The target is a HEPN AbiU2-like domain-containing protein from Actinomycetes, possibly a single domain of it.

Target sequence: MDMEQRLGTKLAPESVTTTLIRAGCFLSAYELIKPQVIDRVRDFFLCGIEEGEESYDEVWSEYRQNVVVRNPKNRYLASCDWLVEMKALTAEQVATLGEIQKCRHEVAHELPKLLVDPDFEVRIDLLAAAVEIVRRLGVFWGSITADTDPQFDGQEIEYDDIKSGPYLLMEYLASIAGIGQNG

The starting design is a nanobody: QVQLQESGGGLVQTGGSLRLSCKASGRSIRFYRMAWSRQAPGKQREFVASIIRFGGNTYYSGSVKGRFTVSRDNAKETVYLQMNDLKPEDSAVYYCAAAVPGGGFRSVEDADYWGRGTQVTVSS

This is the structural model for those sequences.
């Protein structure tokens, strides 16, 4: 297929619509992942018992010494590294998150190129990987809630079946983007 | 659900030592912040010591700091309170408590699970 035919295919209304939907889903996926990594790890450490002479400085020191020092320049990667140690994510998934972050940056800043350049596509494999990562994070944080929150006492919970709100949204977005189960 | 059972209490002379144990059953306590409190007759329950999740940092009330040591063994689902140089004012029912992660800073009285307590009596 020559360049003129490839450009014509890329600019077809159906192709442009698919590209826009996938770009939007990708940006949404990143925004669903980030709080599950940064905010949930921070909040896991930032709690205590008031009477114990605990202070925000001491609890902040625990978060810093266990998480922040892993990567002082990048809280997201530091939190990812801690999550690998906790077996919430694999090292391979964290490497994939790096690729997702680069792709998110490209989508955010180079959308016109995504729309018109036949050699430049939203990486659909990374979007599928993002869905699985959101699922695993949901299982990890949901299992801690199920294990610790009295509201769940007496309930038999299959942890791998936990579906978080962020995961349910991601699954819906993935179906709109034409990824996975078009069944 | 978590059930907490204290043991190791008893009668001891001033200057003596006791080691309390808190055995957890039901669910694992590895994610819980664990604490000890005590209540003497006619007094309000007061915080004694706490230990963070996974083991590590420990915190103490001023009245017991330097004399008491809290620790945990997550493999045995057990929290310990080593009490040294005991004084008559340490006489109380000692309670083990567990607080869920991510709940912010909370009073020990707001802990989610409590044991039934074990009596410690320190004689003159």
């Amino acid at each position: 297929m020559d360049m003129e035919q490839r450009l014509g295919t890329k600019l077809a209304p159906e192709s442009v619509t698919t590209t826009l939907i996938r770009a939007g889903c990708f940006l949404s996926a990143y925004e669903l992942i980030k709080p599950q990594v940064i905010d949930r790890v921070r909040d896991f450490f930032l709690c205590g018992i008031e009477e114990g002479e605990e202070s925000y400085d001491e609890v902040w020191s625990e978060y810093r010494q266990n998480v922040v020092v892993r990567n002082p320049k990048n809280r997201y990667l530091a939190s990812c590294d801690w999550l690998v140690e906790m077996k919430a994510l694999t090292a391979e998934q964290v490497a994939t998150l790096g690729e997702i972050q680069k792709c998110r940056h490209e989508v955010a800043h180079e959308l016109p190129k995504l729309l018109v350049d036949p050699d430049f596509e939203v990486r659909i494999d990374l979007l599928a990987a993002a869905v699985e990562i959101v699922r695993r994070l949901g299982v990890f944080w949901g299992s801690i809630t199920a294990d610790t929150d009295p509201q769940f006492d007496g309930q038999e919970i299959e942890y791998d079946d936990i579906k978080s709100g962020p995961y349910l949204l991601m699954e819906y977005l993935a179906s709109i983007a034409g990824i996975g189960q078009n069944g | 659900q978590v059930q907490l059972q204290e043991s190791g209490g008893g009668l001891v002379q001033t200057g003596g030592s006791l080691r309390l144990s808190c055995k957890a059953s039901g669910r694992s306590i590895r994610f819980y912040r664990m604490a000890w409190s005590r209540q003497a007759p006619g007094k309000q329950r007061e915080f004694v010591a706490s230990i963070i999740r996974f083991g590590g940092n420990t915190y103490y009330s001023g009245s017991v700091k330097g004399r008491f040591t809290v620790s945990r063994d997550n493999a045995k689902e057990t929290v310990y309170l080593q009490m040294n140089d005991l004084k008559p004012e340490d006489s109380a029912v000692y309670y083990c408590a567990a607080a869920v992660p991510g709940g912010g800073f909370r009073s020990v009285e707001d802990a989610d699970y409590w044991g039934r307590g074990t009596q410690v009596t320190v004689s003159s």

Numbering runs sequentially along each chain, without an antibody scheme. No binder here was made or tested, and all structures and outcomes are computed.

The binder's CDR1 and CDR2 loops gather around target F44, with binder F31 also reaching target I144 and binder F54 reaching target M86. CDR3 runs along the target loop from G48 to E51 and also meets T148, P150 and D153. Each new design is built from the best so far, the reference, and compared with it.

When Y to F at position 32 is modeled, the complex is stabilized, and this design becomes the reference. The CDR1 ring still packs against target T148 but gives up a hydrogen bond to the backbone of target D147, while binder R53 gains contact with target F45. The hydroxyl may not have repaid the cost of shedding its water.

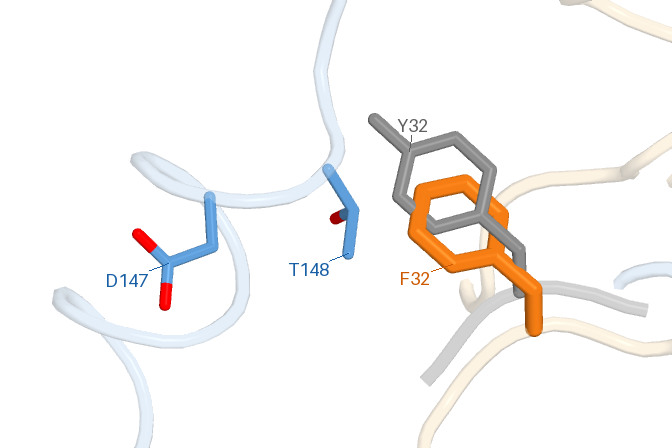
Y to F at position 32 near target D147 and T148, with the old side chain gray, the new one orange and target residues blue. Only one of the repeated predictions is pictured each time, with dashes for its possible hydrogen bonds; the text counts only contacts that most of the models share.

Our model suggests that R to T at position 53 with F to I at position 105 greatly hinders recognition, leaving no reliable pose. In the reference, R53 in CDR2 contacts target F44 and F45 and forms a salt bridge with E62, while F105 in CDR3 lies against target G48 and I49. Both side chains shrink, and either could be responsible.

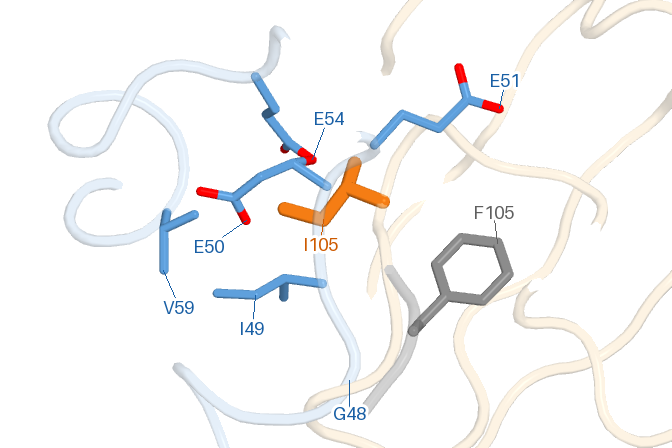
F to I at position 105, overlaid on the reference pose, with target G48, I49, E50 and V59.

The design with I to A at position 52 and V to A at position 100 is predicted to bind better, and both replacements are kept. A52 in CDR2 still touches target E62, and A100 in CDR3 still touches target T148. Binder Q1 gains a backbone hydrogen bond to target D153, and binder Y113 packs against target P150. Less bulk may let the loops settle, though neither replacement can be credited alone.

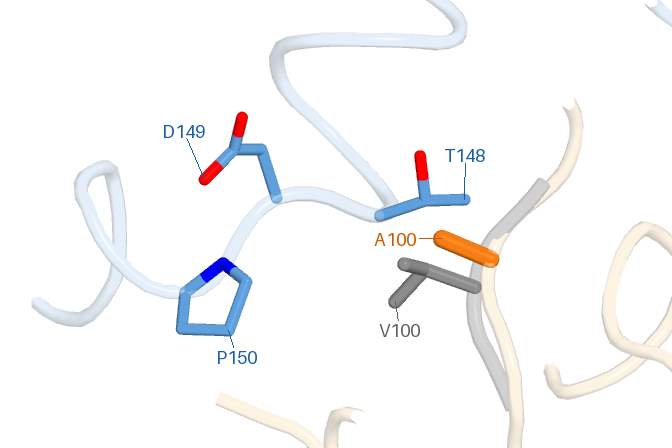
V to A at position 100, with target T148, D149 and P150.

My guess from the prediction is that F to D at position 31 greatly weakens binding. The reference's CDR1 ring rests on target F44, M86 and I144, whereas the variant cannot be placed with confidence. A small, charged carboxylate is probably a poor substitute on this hydrophobic patch.

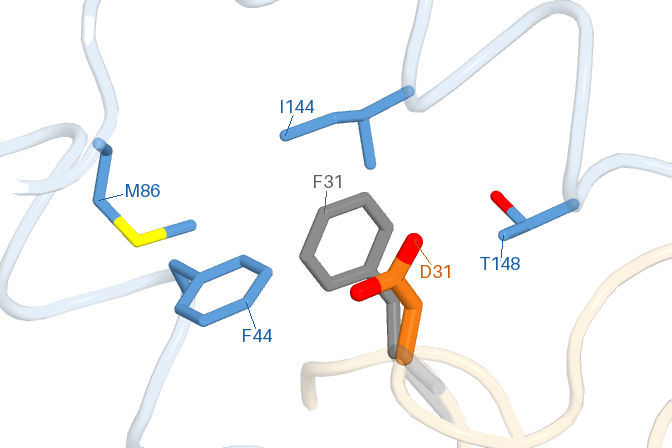
F to D at position 31, overlaid on the reference pose, with target F44, M86 and I144.

With R to L at position 33, the predicted interaction is essentially unaffected, and the reference stands. This CDR1 residue trades contact with target G48 and salt bridges to E58 and E62 for packing against C47. Salt bridges near solvent often contribute little overall, which may be the case here.

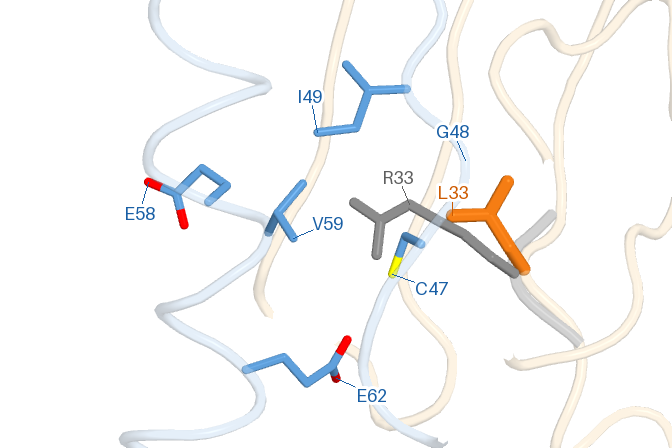
R to L at position 33, with target C47, G48, E58 and E62.

After I to R at position 51 and Y to W at position 113, the binder likely binds far more loosely, and the model finds no convincing pose. I51 in CDR2 has no consistent target contact, while Y113 in CDR3 packs against target P150 and hydrogen-bonds to D153. Arginine might disturb the binder's fold, or tryptophan might fit poorly; this design cannot separate the two.

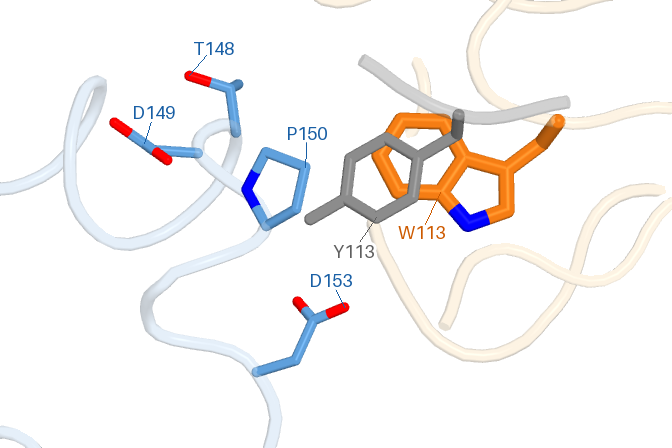
Y to W at position 113, with target P150 and D153.

When S to V at position 107 and Y to L at position 113 are modeled together, the complex is destabilized. In CDR3, S107 only grazes target E50, and valine makes no lasting contact. Leucine loses the tyrosine's hold on target P150 and D153. That larger loss makes position 113 the likelier cause, though it is not isolated.

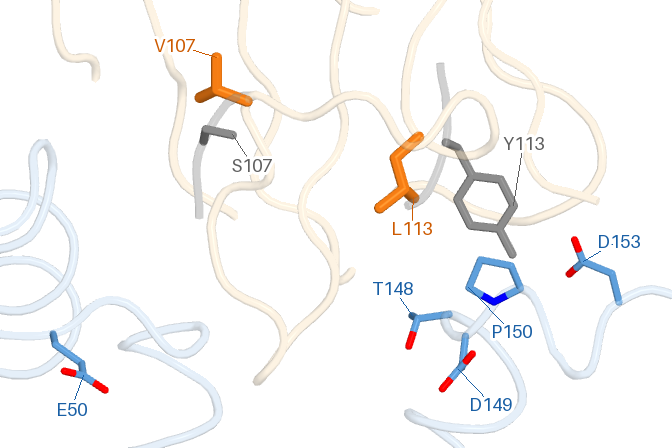
S to V at position 107 and Y to L at position 113, with target E50, P150 and D153.

Our model suggests that F to I at position 31 severely hinders recognition, with no dependable pose. Isoleucine is hydrophobic, yet it fares as badly as aspartate. Spanning target F44, M86 and I144 seems to require the reach and flat face of the ring.

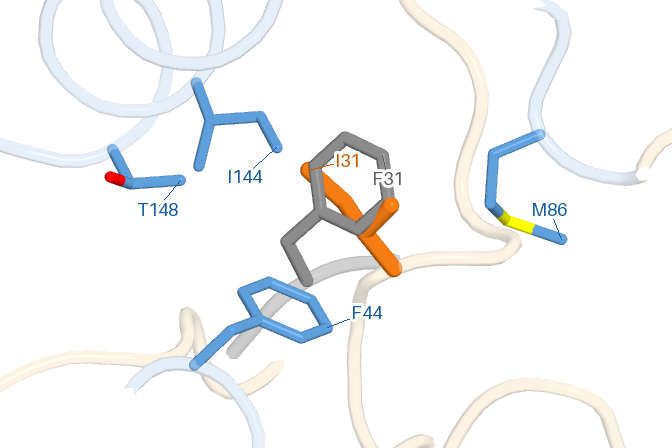
F to I at position 31, with target F44, M86 and I144.

The design with N to K at position 57 and G to A at position 103 is predicted to bind worse and is dropped. N57 in CDR2 hydrogen-bonds to target Q65, whereas the longer lysine only brushes S61 and Q65. Neither CDR3 residue at 103 holds a target contact, although an added methyl could restrict the loop.

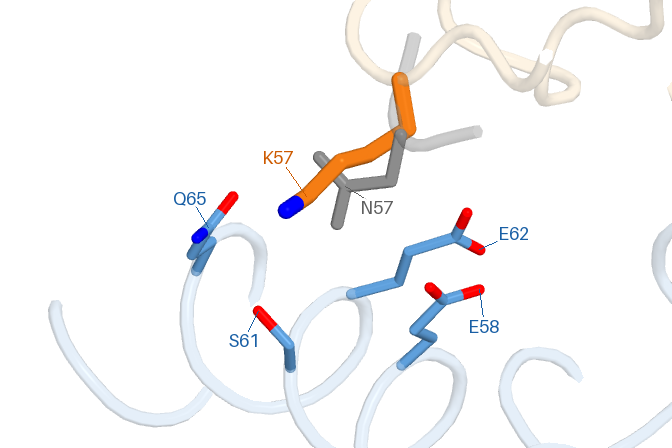
N to K at position 57, with target S61, E62 and Q65.

Going by the model, my guess is that N to Y at position 57 weakens binding. The hydrogen bond to target Q65 disappears, and the ring scarcely reaches target S61. The pose moves, and binder P101 leaves target F44, suggesting that bulk here unsettles the wider interface.

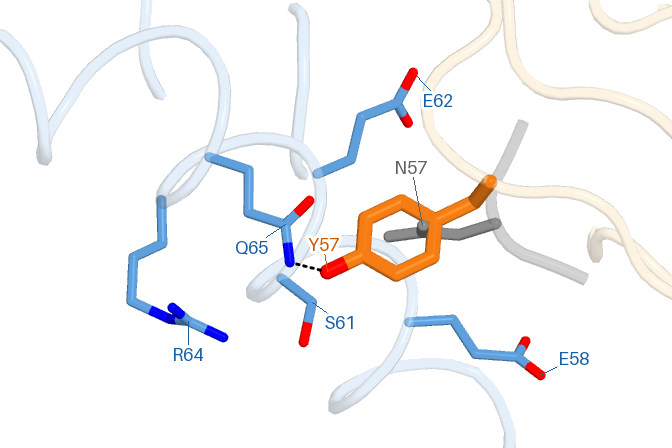
N to Y at position 57, with target S61, E62 and Q65.

With N to S at position 57 and T to H at position 58, the predicted interaction suffers. Serine preserves the hydrogen bond to target Q65, and neither residue at binder position 58 steadily touches the target. The contacts do not explain this result, but keeping that bond is evidently not enough.

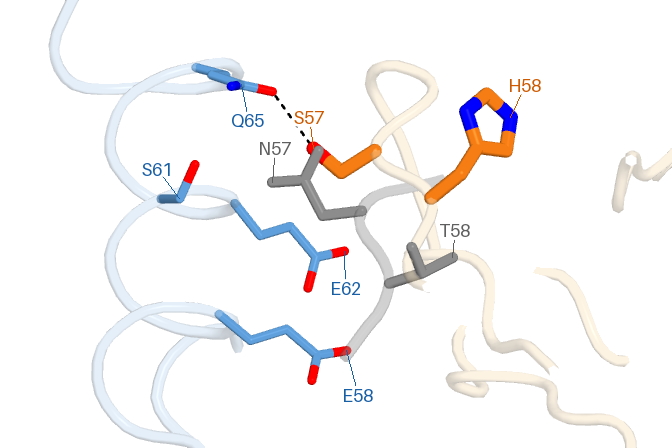
N to S at position 57 and T to H at position 58, with target E58, E62 and Q65.

After S to L at position 50 and Y to H at position 59, the binder likely binds much more loosely. Both lie in CDR2. Position 50 skims target E58 before and after, while position 59 exchanges packing on target E54 for a marginal contact with E58. Lost packing or crowding by leucine could each contribute.

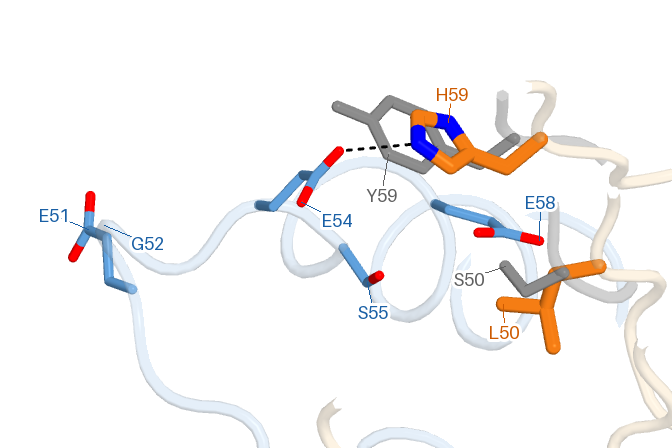
S to L at position 50 and Y to H at position 59, with target E54 and E58.

When A to L at position 100 is modeled, the complex is destabilized. Leucine still touches target T148, but the binder shifts. Its F54 gains target N66, while its P101 loses target F44 and T148 and its Y113 loses target P150. The larger side chain appears to wedge its neighbors away.

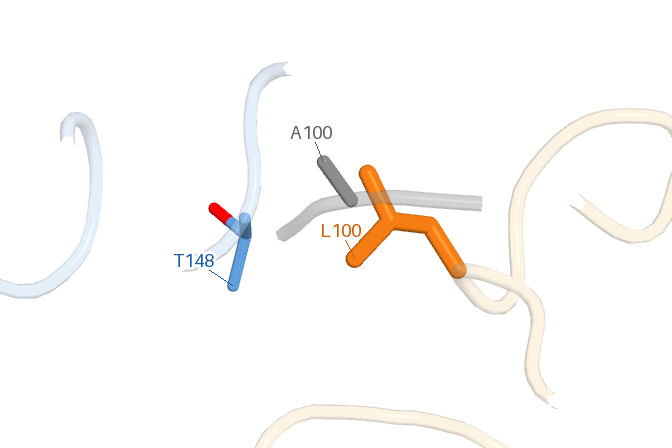
A to L at position 100, with target T148.

Our model suggests that R to Y at position 30 hinders recognition. Both side chains at this CDR1 position make only glancing contact with target M86. The pose changes and binder F105 picks up target E62, but the contacts offer no clear reason for the decline.

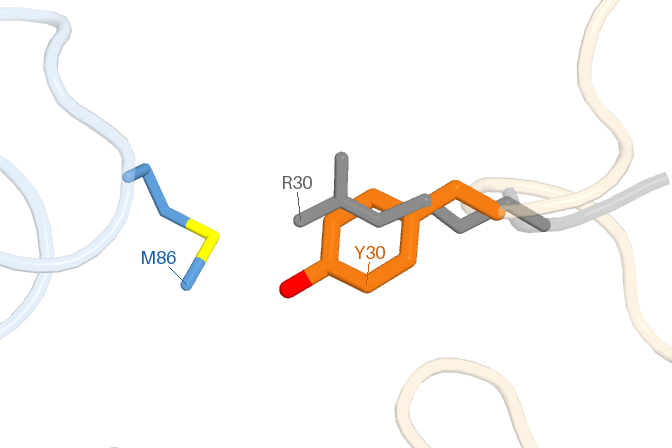
R to Y at position 30, with target M86.

The design with R to P at position 106 is expected to bind worse and is set aside. The CDR3 backbone here hydrogen-bonds to the backbone of target G48 and E50, and proline loses both links, plausibly because it is rigid and has no amide hydrogen. As the pose shifts, binder F105 gains target E58 and binder Y113 loses target P150.

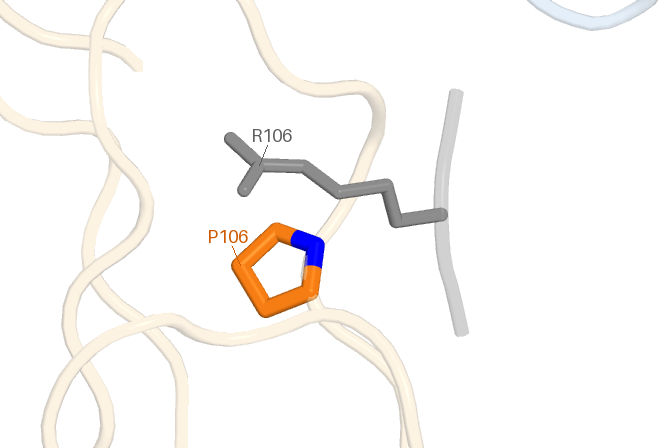
R to P at position 106, with the reference overlaid on the new pose and no target residue close enough to draw.

My reading of the prediction is that G to K at position 104 weakens binding. Glycine makes backbone hydrogen bonds with target L46 and G48, whereas lysine merely grazes target E53, and binder Y113 again loses target P150. Glycine's compactness and flexibility probably allow the close backbone approach.

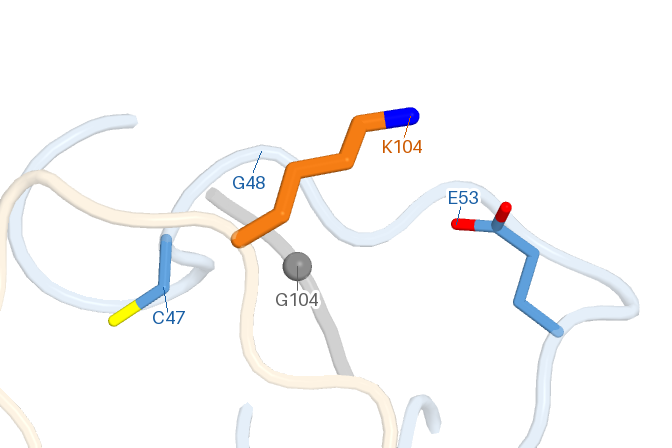
G to K at position 104, with target C47, G48 and E53, and the reference overlaid on the new pose.

With R to I at position 53, the predicted interaction benefits, and this design becomes the reference. Isoleucine keeps the packing on target F44 but gives up contact with F45, hydrogen bonds to both their backbones and the salt bridge to E62. Binder R33 gains target C47, and binder Q1 loses its backbone bond to target D153. A nonpolar side chain may suit F44 better than a partly buried charge. The earlier design with threonine here could therefore reflect that residue's smaller, more polar surface or the accompanying replacement at 105.

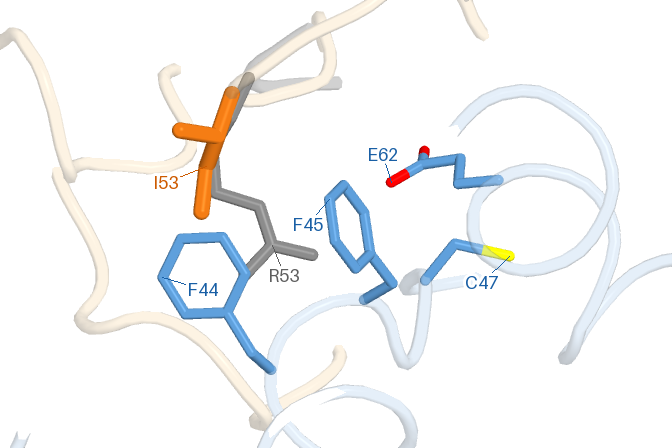
R to I at position 53, with target F44, F45, C47 and E62.

The best design overall carries Y to F at position 32, I to A at position 52, R to I at position 53 and V to A at position 100. It is predicted to bind far better than the start, with moderate confidence in the modeled interface.

Final sequence: QVQLQESGGGLVQTGGSLRLSCKASGRSIRFFRMAWSRQAPGKQREFVASIAIFGGNTYYSGSVKGRFTVSRDNAKETVYLQMNDLKPEDSAVYYCAAAAPGGGFRSVEDADYWGRGTQVTVSS

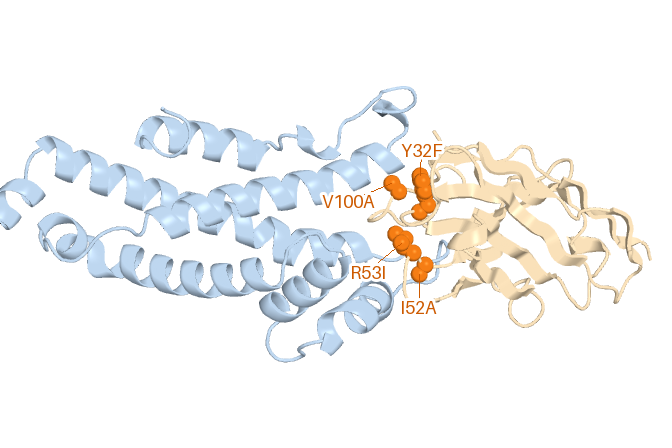
The final complex, with the target pale blue, the binder pale orange and side chains that differ from the start as orange spheres.

The predictions favor a binder that covers the hydrophobic patch around target F44, M86 and I144. Binder F31 is the clearest requirement, joined by nonpolar I53 and P101, and by F54, which is never varied. Beside target T148, they favor phenylalanine at binder position 32 and a small residue at 100. Alanine also suits 52, though it was only tried in a pair. Binder N57 is best kept facing target Q65, and Y113 against target P150 and D153, the latter on paired evidence alone.

The predictions argue against removing the ring at binder position 31, adding bulk at 57 or 100, placing tyrosine at 30, or changing 50 and 59 together to leucine and histidine. They also disfavor lysine at 104 and proline at 106, although the backbone bonds there do not persist in the final model. Despite the target's many acidic residues, the salt bridges from binder positions 33 and 53 appear dispensable when replaced individually, and well-fitted nonpolar packing seems to matter more.